# Fitting a Minibinder to a (2Fe-2S)-Binding Protein

How does a small protein grip a surface that is part aromatic, part acidic and part bare backbone? This site, on a (2Fe-2S)-binding protein from a Planctomycetota bacterium, sets exposed rings and carboxylates beside a loop rich in glycine and cysteine.

The target sequence: MPMIHVVDKDVSVNAPPGDAILFALWDNHVTITSICGGNCSCGACNIEVLEGMENLPPISDDEAKVLSRIKRQGPNIRLACQSIPTGDVTIRIVPED

The starting minibinder, 63 residues long: SNYVIFDAEIDGFRRRITVARKDKNIARSLRFLITSDEEEAEEMLRLSVEYWRDNGLIEVEPQ

Here is the predicted structure of the unmutated complex.
């Protein structure tokens, strides 16, 4: 079962197979903002992936467009709602103003 | 049916929220936001319902 290590919260949680990071975090009471409900549109659930990017699905065109629109682009930046881990990942949740 | 229905309290008012079954992430989000004890979830529920309604993704009715 994939483990999500959240360095900025100093916590680790399990992600059941097929669960996006967003919902695995919420199910384990780890706060991350999402307004669109994981519809790949608001971009509030953006995260930095420190380790385990190879364990996430390839970034889709839709996800990349959202990250571009919110000016949060980079090789390590993903949306938690689109990130479905198949192995362990280490992430940082960036606070928003 | 092609819809899932949630009952929620938003700003002190009971609301019926109707979501298309195909919108699984919205339904999953509502299940979390409605049942969460976290302070942040109450505000996220209000903001999310407003966002989804304004974008035609859900229907919200008084109860």
């Amino acid at each position: 079962m994939p483990m999500i290590h959240v360095v900025d919260k100093d916590v680790s949680v399990n992600a059941p197979p097929g669960d996006a990071i967003l919902f695995a975090l919420w199910d384990n009471h780890v706060t991350i903002t999402s307004i669109c409900g994981g519809n790949c549109s608001c971009g509030a659930c953006n995260i930095e992936v420190l380790e385990g990017m190879e364990n996430l699905p390839p970034i889709s065109d839709d996800e990349a467009k959202v990250l571009s629109r919110i000016k949060r682009q980079g090789p390590n930046i993903r949306l938690a709602c689109q990130s479905i881990p198949t192995g362990d990942v280490t992430i940082r949740i960036v606070p928003e103003d | 049916s092609n819809y899932v229905i949630f009952d929620a309290e938003i700003d002190g008012f009971r609301r019926r929220i109707t979501v298309a079954r195909k919108d699984k992430n919205i339904a999953r989000s509502l299940r979390f936001l409605i049942t969460s004890d976290e302070e942040e979830a109450e505000e996220m529920l209000r903001l999310s319902v407003e966002y989804w309604r304004d974008n035609g993704l859900i229907e919200v009715e008084p109860q």

Every structure and change in binding here is computed rather than measured. Substitutions are always in the binder, and each variant builds on the running best, initially the starting design.

## The second helix and a neighboring loop

Binder E40 rests against target T31. Would E40→F count as an affinity-maturing change? No, predicted affinity stays about flat. The ring reaches target W26 as well as T31, and other contacts appear, but binder L47 leaves target I35. New contacts need not add up to a gain, and we keep the starting design.

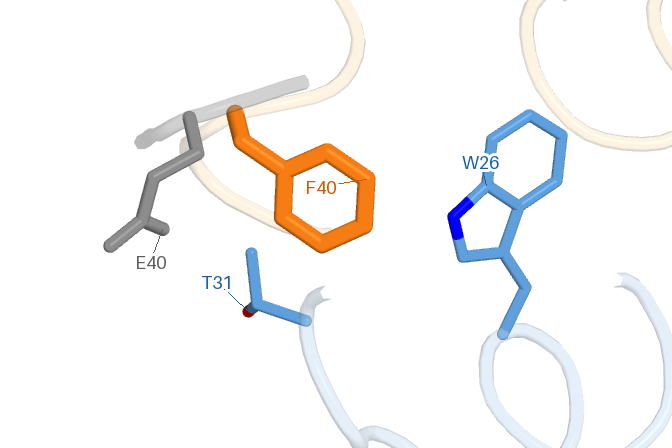
E40→F beside target W26 and T31, with the old side chain gray, the new one orange and target residues blue. The close-ups each come from a single predicted structure, whose polar contacts are dashed; a bond that most other predictions lack is treated as absent in the text.

Binder M44 and L47 lie against target T33 and I35, respectively. Should we expect M44→H/L47→A to boost binding? No, expect a decline. The model cannot place this variant reliably. Giving up two greasy side chains plausibly costs packing, though we cannot separate their effects.

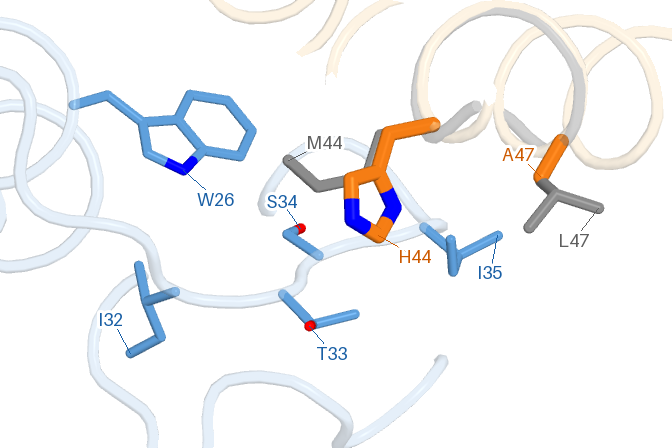
M44→H/L47→A near target W26, T33 and I35.

Binder W52 covers target C36 and G37 and hydrogen-bonds to the C36 backbone, while binder A20 has no steady partner. Does A20→P/W52→M keep, gain or lose binding? It is predicted to gain, and becomes the running best.

M52 touches target C36, and P20 stays off the interface. Binder I26 gains a backbone-to-backbone hydrogen bond with target G37, binder L33 meets target W26, and binder E38 hydrogen-bonds to target H29. Binder L47 leaves target I35, and binder S48 shifts its hydrogen bond from the backbone of target I35 to that of S34. Perhaps the slimmer methionine lets the binder settle differently, but the proline may contribute too.

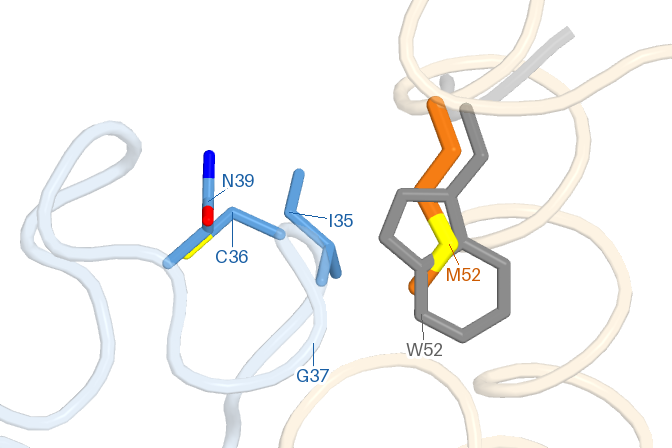
W52→M beside target C36 and G37.

Now take binder E38, the loop residue bonded to target H29. Does the design bind better or worse after E38→L? Far worse, the model predicts, with no dependable binding arrangement. Leucine's side chain cannot accept a hydrogen bond, which suggests that this polar link matters.

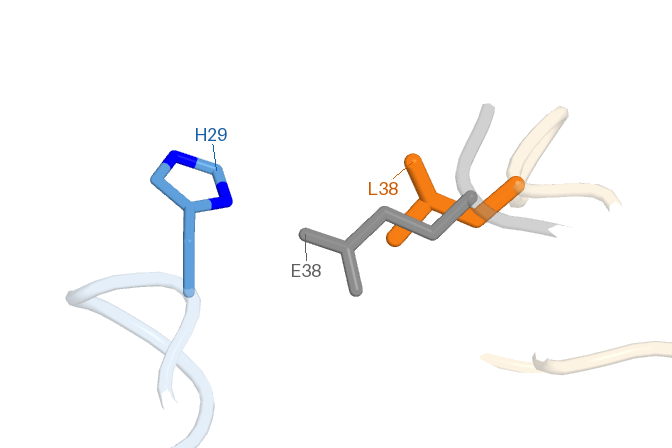
E38→L beside target H29.

## Where both helices meet the target

Binder R28 forms salt bridges with target D19 and D27 and leans on F23. Binder S48 bonds to the backbone of target S34 and touches I35. Does R28→A/S48→N tend to improve or spoil binding? It spoils predicted binding badly, leaving the binder's position uncertain. Alanine removes the charge and asparagine may crowd the target loop, so either could be responsible.

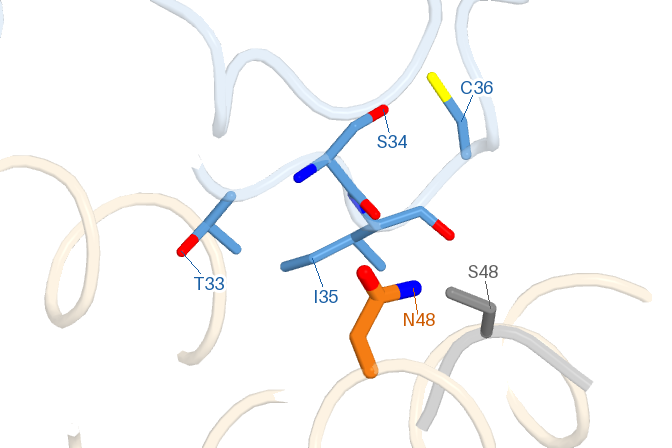
S48→N near target S34 and I35.

Binder S29 nestles against target W26 and G37, bonding to the glycine's backbone, while binder L57 touches target N39. Would S29→E/L57→F mature affinity? No, modelled affinity erodes sharply, and no trustworthy complex emerges. A long, charged glutamate may not fit where serine does, although this pair alone cannot tell us.

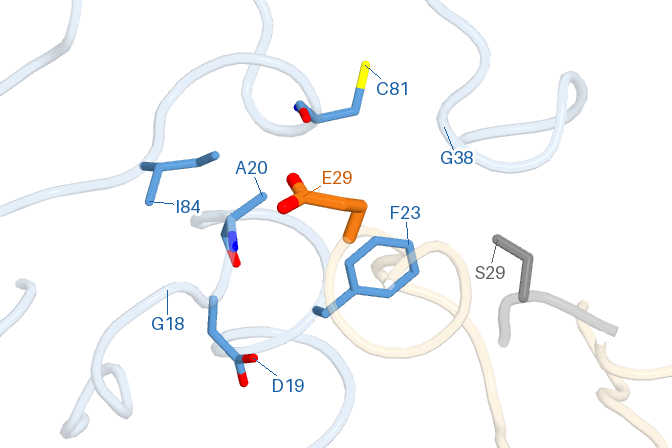
S29→E near target D19, F23 and G38.

In the running best, binder M44 spans target W26, T33 and S34. Binder Y51 lies across target I35, C36 and C42 and hydrogen-bonds to S41. Is a boost likely from M44→L/Y51→L? No, expect a steep decline. The docking is unresolved, but leucine has neither methionine's reach nor tyrosine's ring and hydroxyl, so hydrophobicity alone seems insufficient at one or both positions.

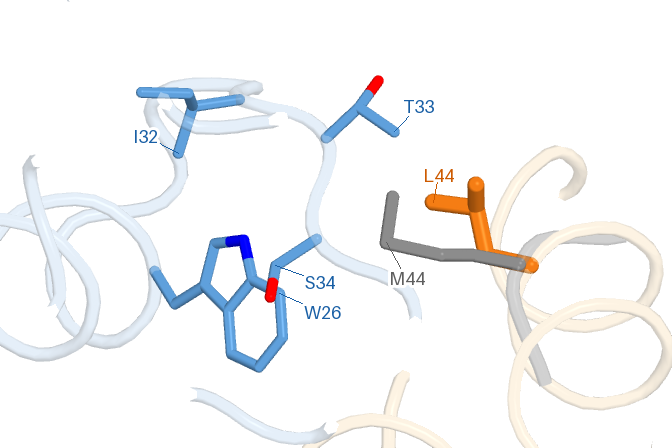
M44→L near target W26, T33 and S34.

Return to binder S29, against target W26 and G37, and binder L57, against target N39. Will S29→N/L57→F keep, gain or lose binding? It is predicted to lose a great deal, with no convincing fit. Even a neutral amide may be too large at position 29, but both variants tried there also carry F57, which clouds the inference.

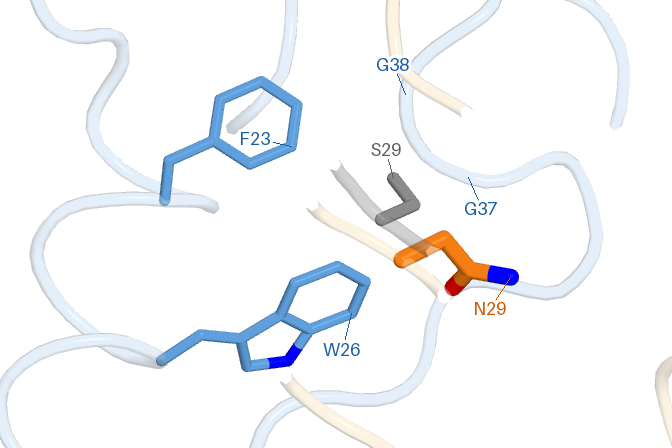
S29→N near target W26, G37 and G38.

## The aromatic patch and the cysteine-rich loop

Binder N25 touches target F23 and G38 and bonds to the G38 backbone, while binder F32 rests on target W26. Is binding better or worse after N25→D/F32→I? Much worse in the prediction, which finds no secure placement. Aspartate lacks the amide's hydrogen-bond donor and isoleucine lacks a flat ring, and either loss could matter.

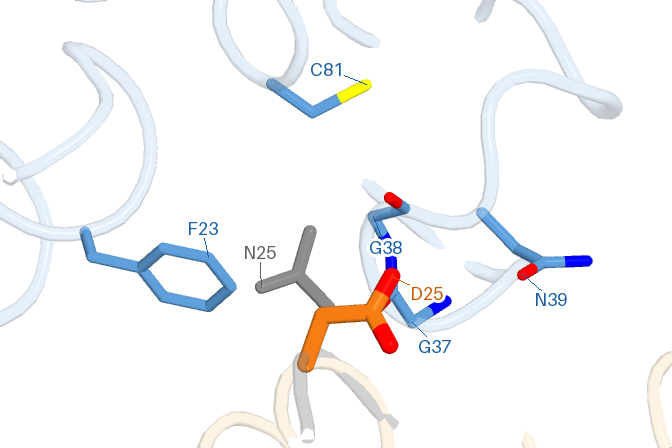
N25→D beside target F23 and G38.

Binder L33 also touches target W26. If we change it together with binder N25, the partner of target F23 and G38, does N25→Q/L33→F improve or spoil binding? It severely spoils computed binding, and the new contacts cannot be read reliably. Glutamine may carry its amide too far, or phenylalanine may crowd the tryptophan.

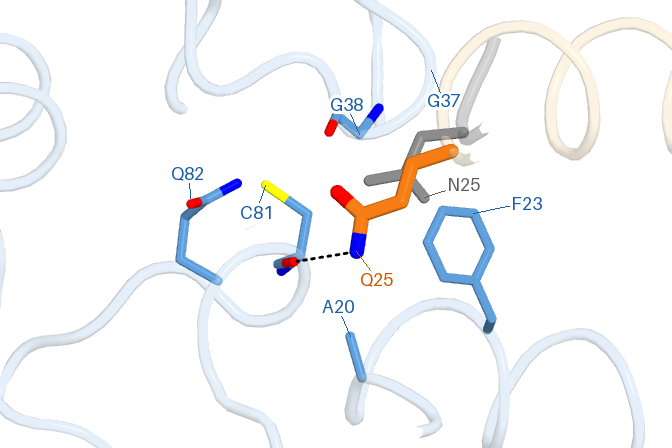
N25→Q near target F23, G37 and G38.

Binder Y51 meets target I35, C36, S41 and C42, and binder L57 meets target N39. Would Y51→Q/L57→N be affinity-maturing? No, predicted affinity falls a long way, and the binding geometry is in doubt. Two polar amides probably cover this loop less well than a ring and a hydrocarbon chain.

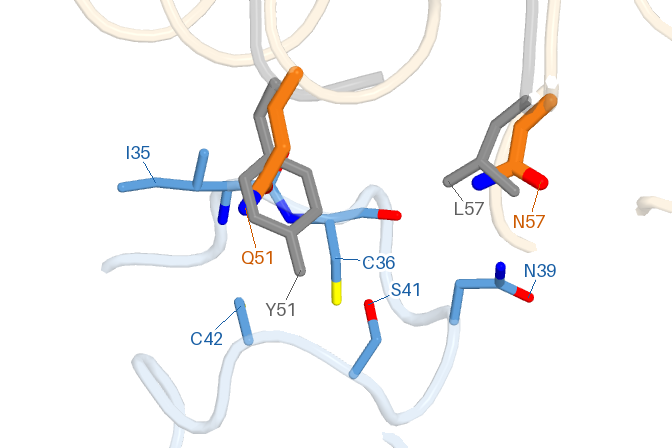
Y51→Q/L57→N near target I35, C36, N39, S41 and C42.

Our running best still carries only A20→P/W52→M, with binder F32 against target W26. Should we expect F32→Y to boost binding? Yes, a boost is predicted, and we carry it forward. Y32 keeps the contact with target W26 and adds a hydrogen bond to its backbone, while binder I26 now touches target N39. The likely benefit is a polar group gained without sacrificing the ring.

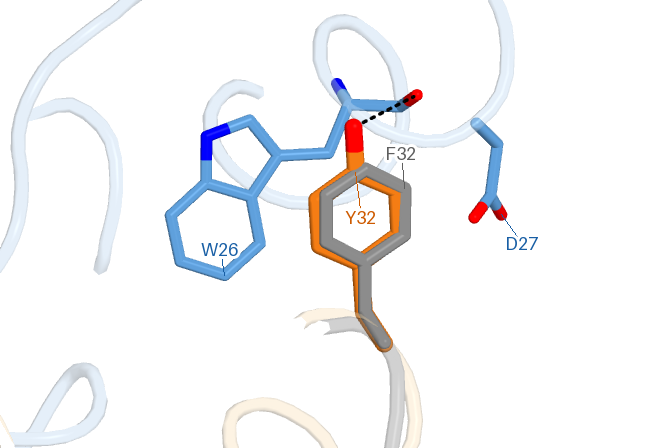
F32→Y beside target W26 and D27.

## The rim and outlying positions

Binder F13, on a strand, has no lasting target contact, while binder L57 touches target N39. Does F13→R/L57→F keep, gain or lose binding? A gain is expected, and both substitutions join the running best. F57 reaches target S41 as well as N39, while R13 finds no steady partner. The broader ring is a plausible cause, though it is never tested alone. Its acceptance here also points to the S29 substitutions as the likelier trouble in the earlier pairs.

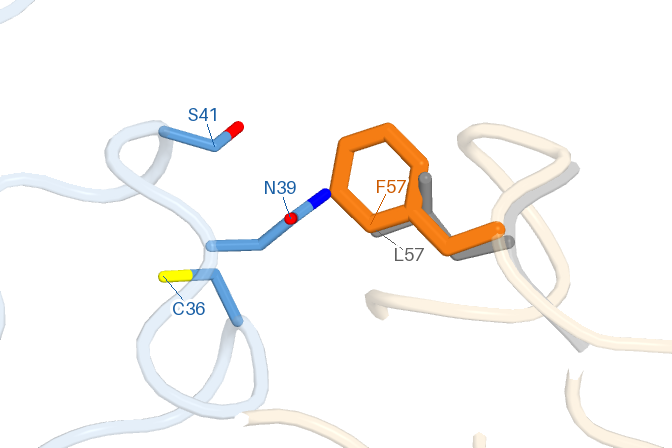
L57→F near target C36, N39 and S41.

Binder E42, on the second helix, makes no consistent contact with the target. Would the design bind better or worse after E42→R? Neither, predicted binding is similar, so the running best stands. Arginine finds no partner either, which probably explains why reversing the charge matters so little.

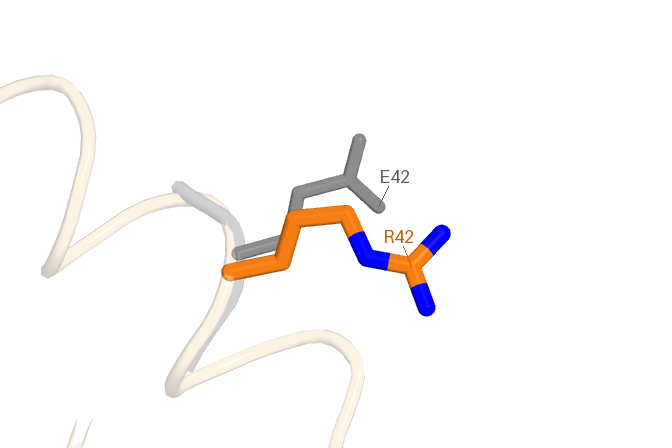
E42→R, with no target residue close enough to draw.

## Around target F23 and the acidic pair

Binder R28 engages target D19, D27 and F23, while binder Y51 engages target I35, C36, S41 and C42. Does R28→I/Y51→K tend to improve or spoil binding? It greatly spoils modelled binding, and no clear arrangement survives. Isoleucine cannot form salt bridges, and lysine puts a charge where a ring lay, so both may hurt.

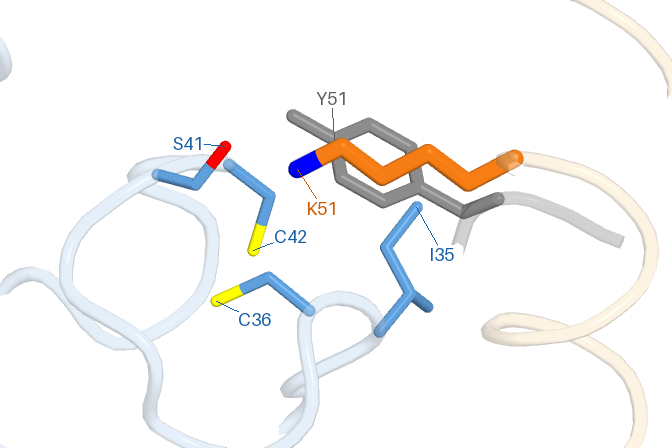
Y51→K near target I35, C36, S41 and C42.

Binder D23 sits in a loop without a steady partner, while binder N25 contacts target F23 and G38. Would D23→H/N25→V mature affinity? No, computed affinity erodes heavily. V25 still touches target F23 but loses both the contact and the hydrogen bond with G38. Binder H23 stays unengaged, and binder F57 slips off target S41. A need for a short hydrogen-bond donor would fit all three variants at position 25, although each includes a second substitution.

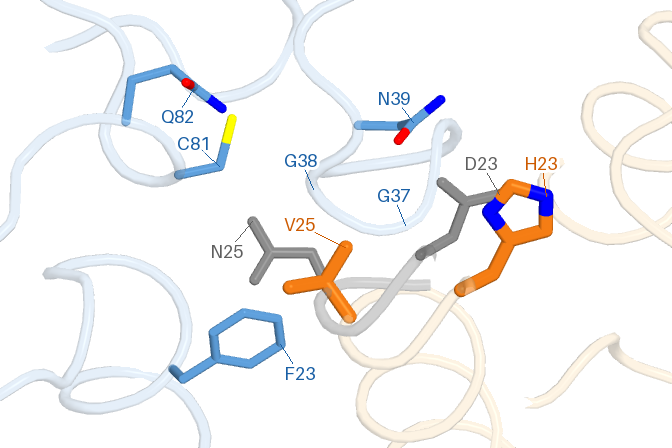
D23→H/N25→V, with target F23, G37 and G38.

Consider binder R28 by itself, bridging target D19 and D27 and lying against F23. Should we expect a boost from R28→N? No, expect a large decline, with the binder no longer placed convincingly. Short, neutral asparagine presumably cannot replace arginine's reach and charge, an explanation that also fits the alanine and isoleucine variants.

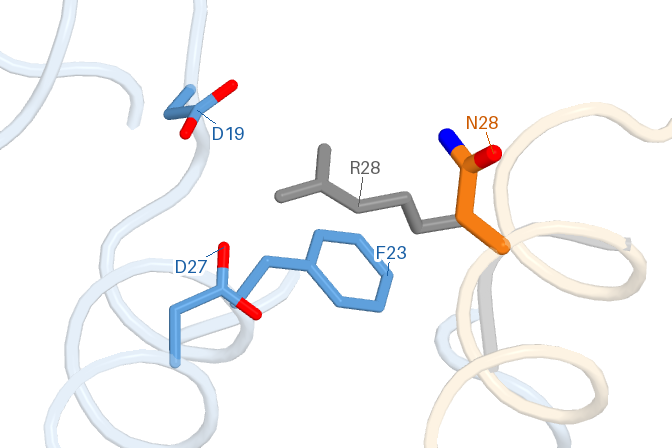
R28→N near target D19, F23 and D27.

## The whole interface

The overall best design carries F13→R/A20→P/F32→Y/W52→M/L57→F. It is predicted to bind far better than the start, and its interface is modelled with confidence.

Its sequence: SNYVIFDAEIDGRRRRITVPRKDKNIARSLRYLITSDEEEAEEMLRLSVEYMRDNGFIEVEPQ

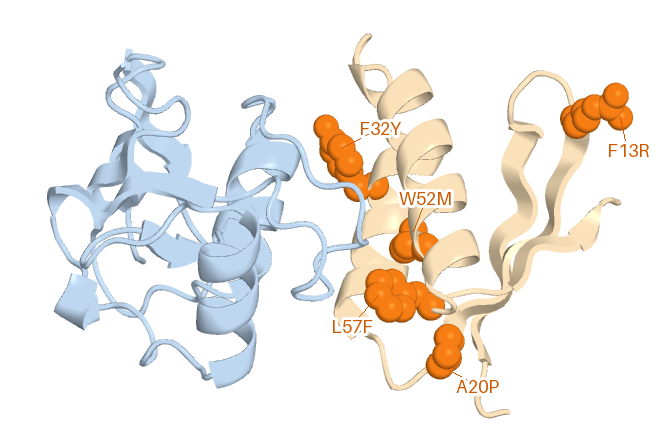
The final complex, with the target pale blue, the binder pale orange and side chains that differ from the start as orange spheres.

So what does this target want? On the binder's first helix, the predictions favor a long, positive R28 for target D19 and D27, and compact, polar N25 and S29 for the backbone of target G38 and G37. Binder I26 adds a main-chain bond to target G37. Binder Y32, L33 and M44 gather around target W26, although the tyrosine's added hydrogen bond is absent from the final model. Binder E38 offers a polar partner to target H29.

Along the target's cysteine-rich loop, the predictions favor a binder with small, polar S48, aromatic Y51 and F57, and flexible M52, though this evidence comes from paired substitutions. They argue most directly against removing the charge of R28 or making E38 greasy, and more tentatively against enlarging S29, replacing N25 or stripping the rings from positions 32 and 51.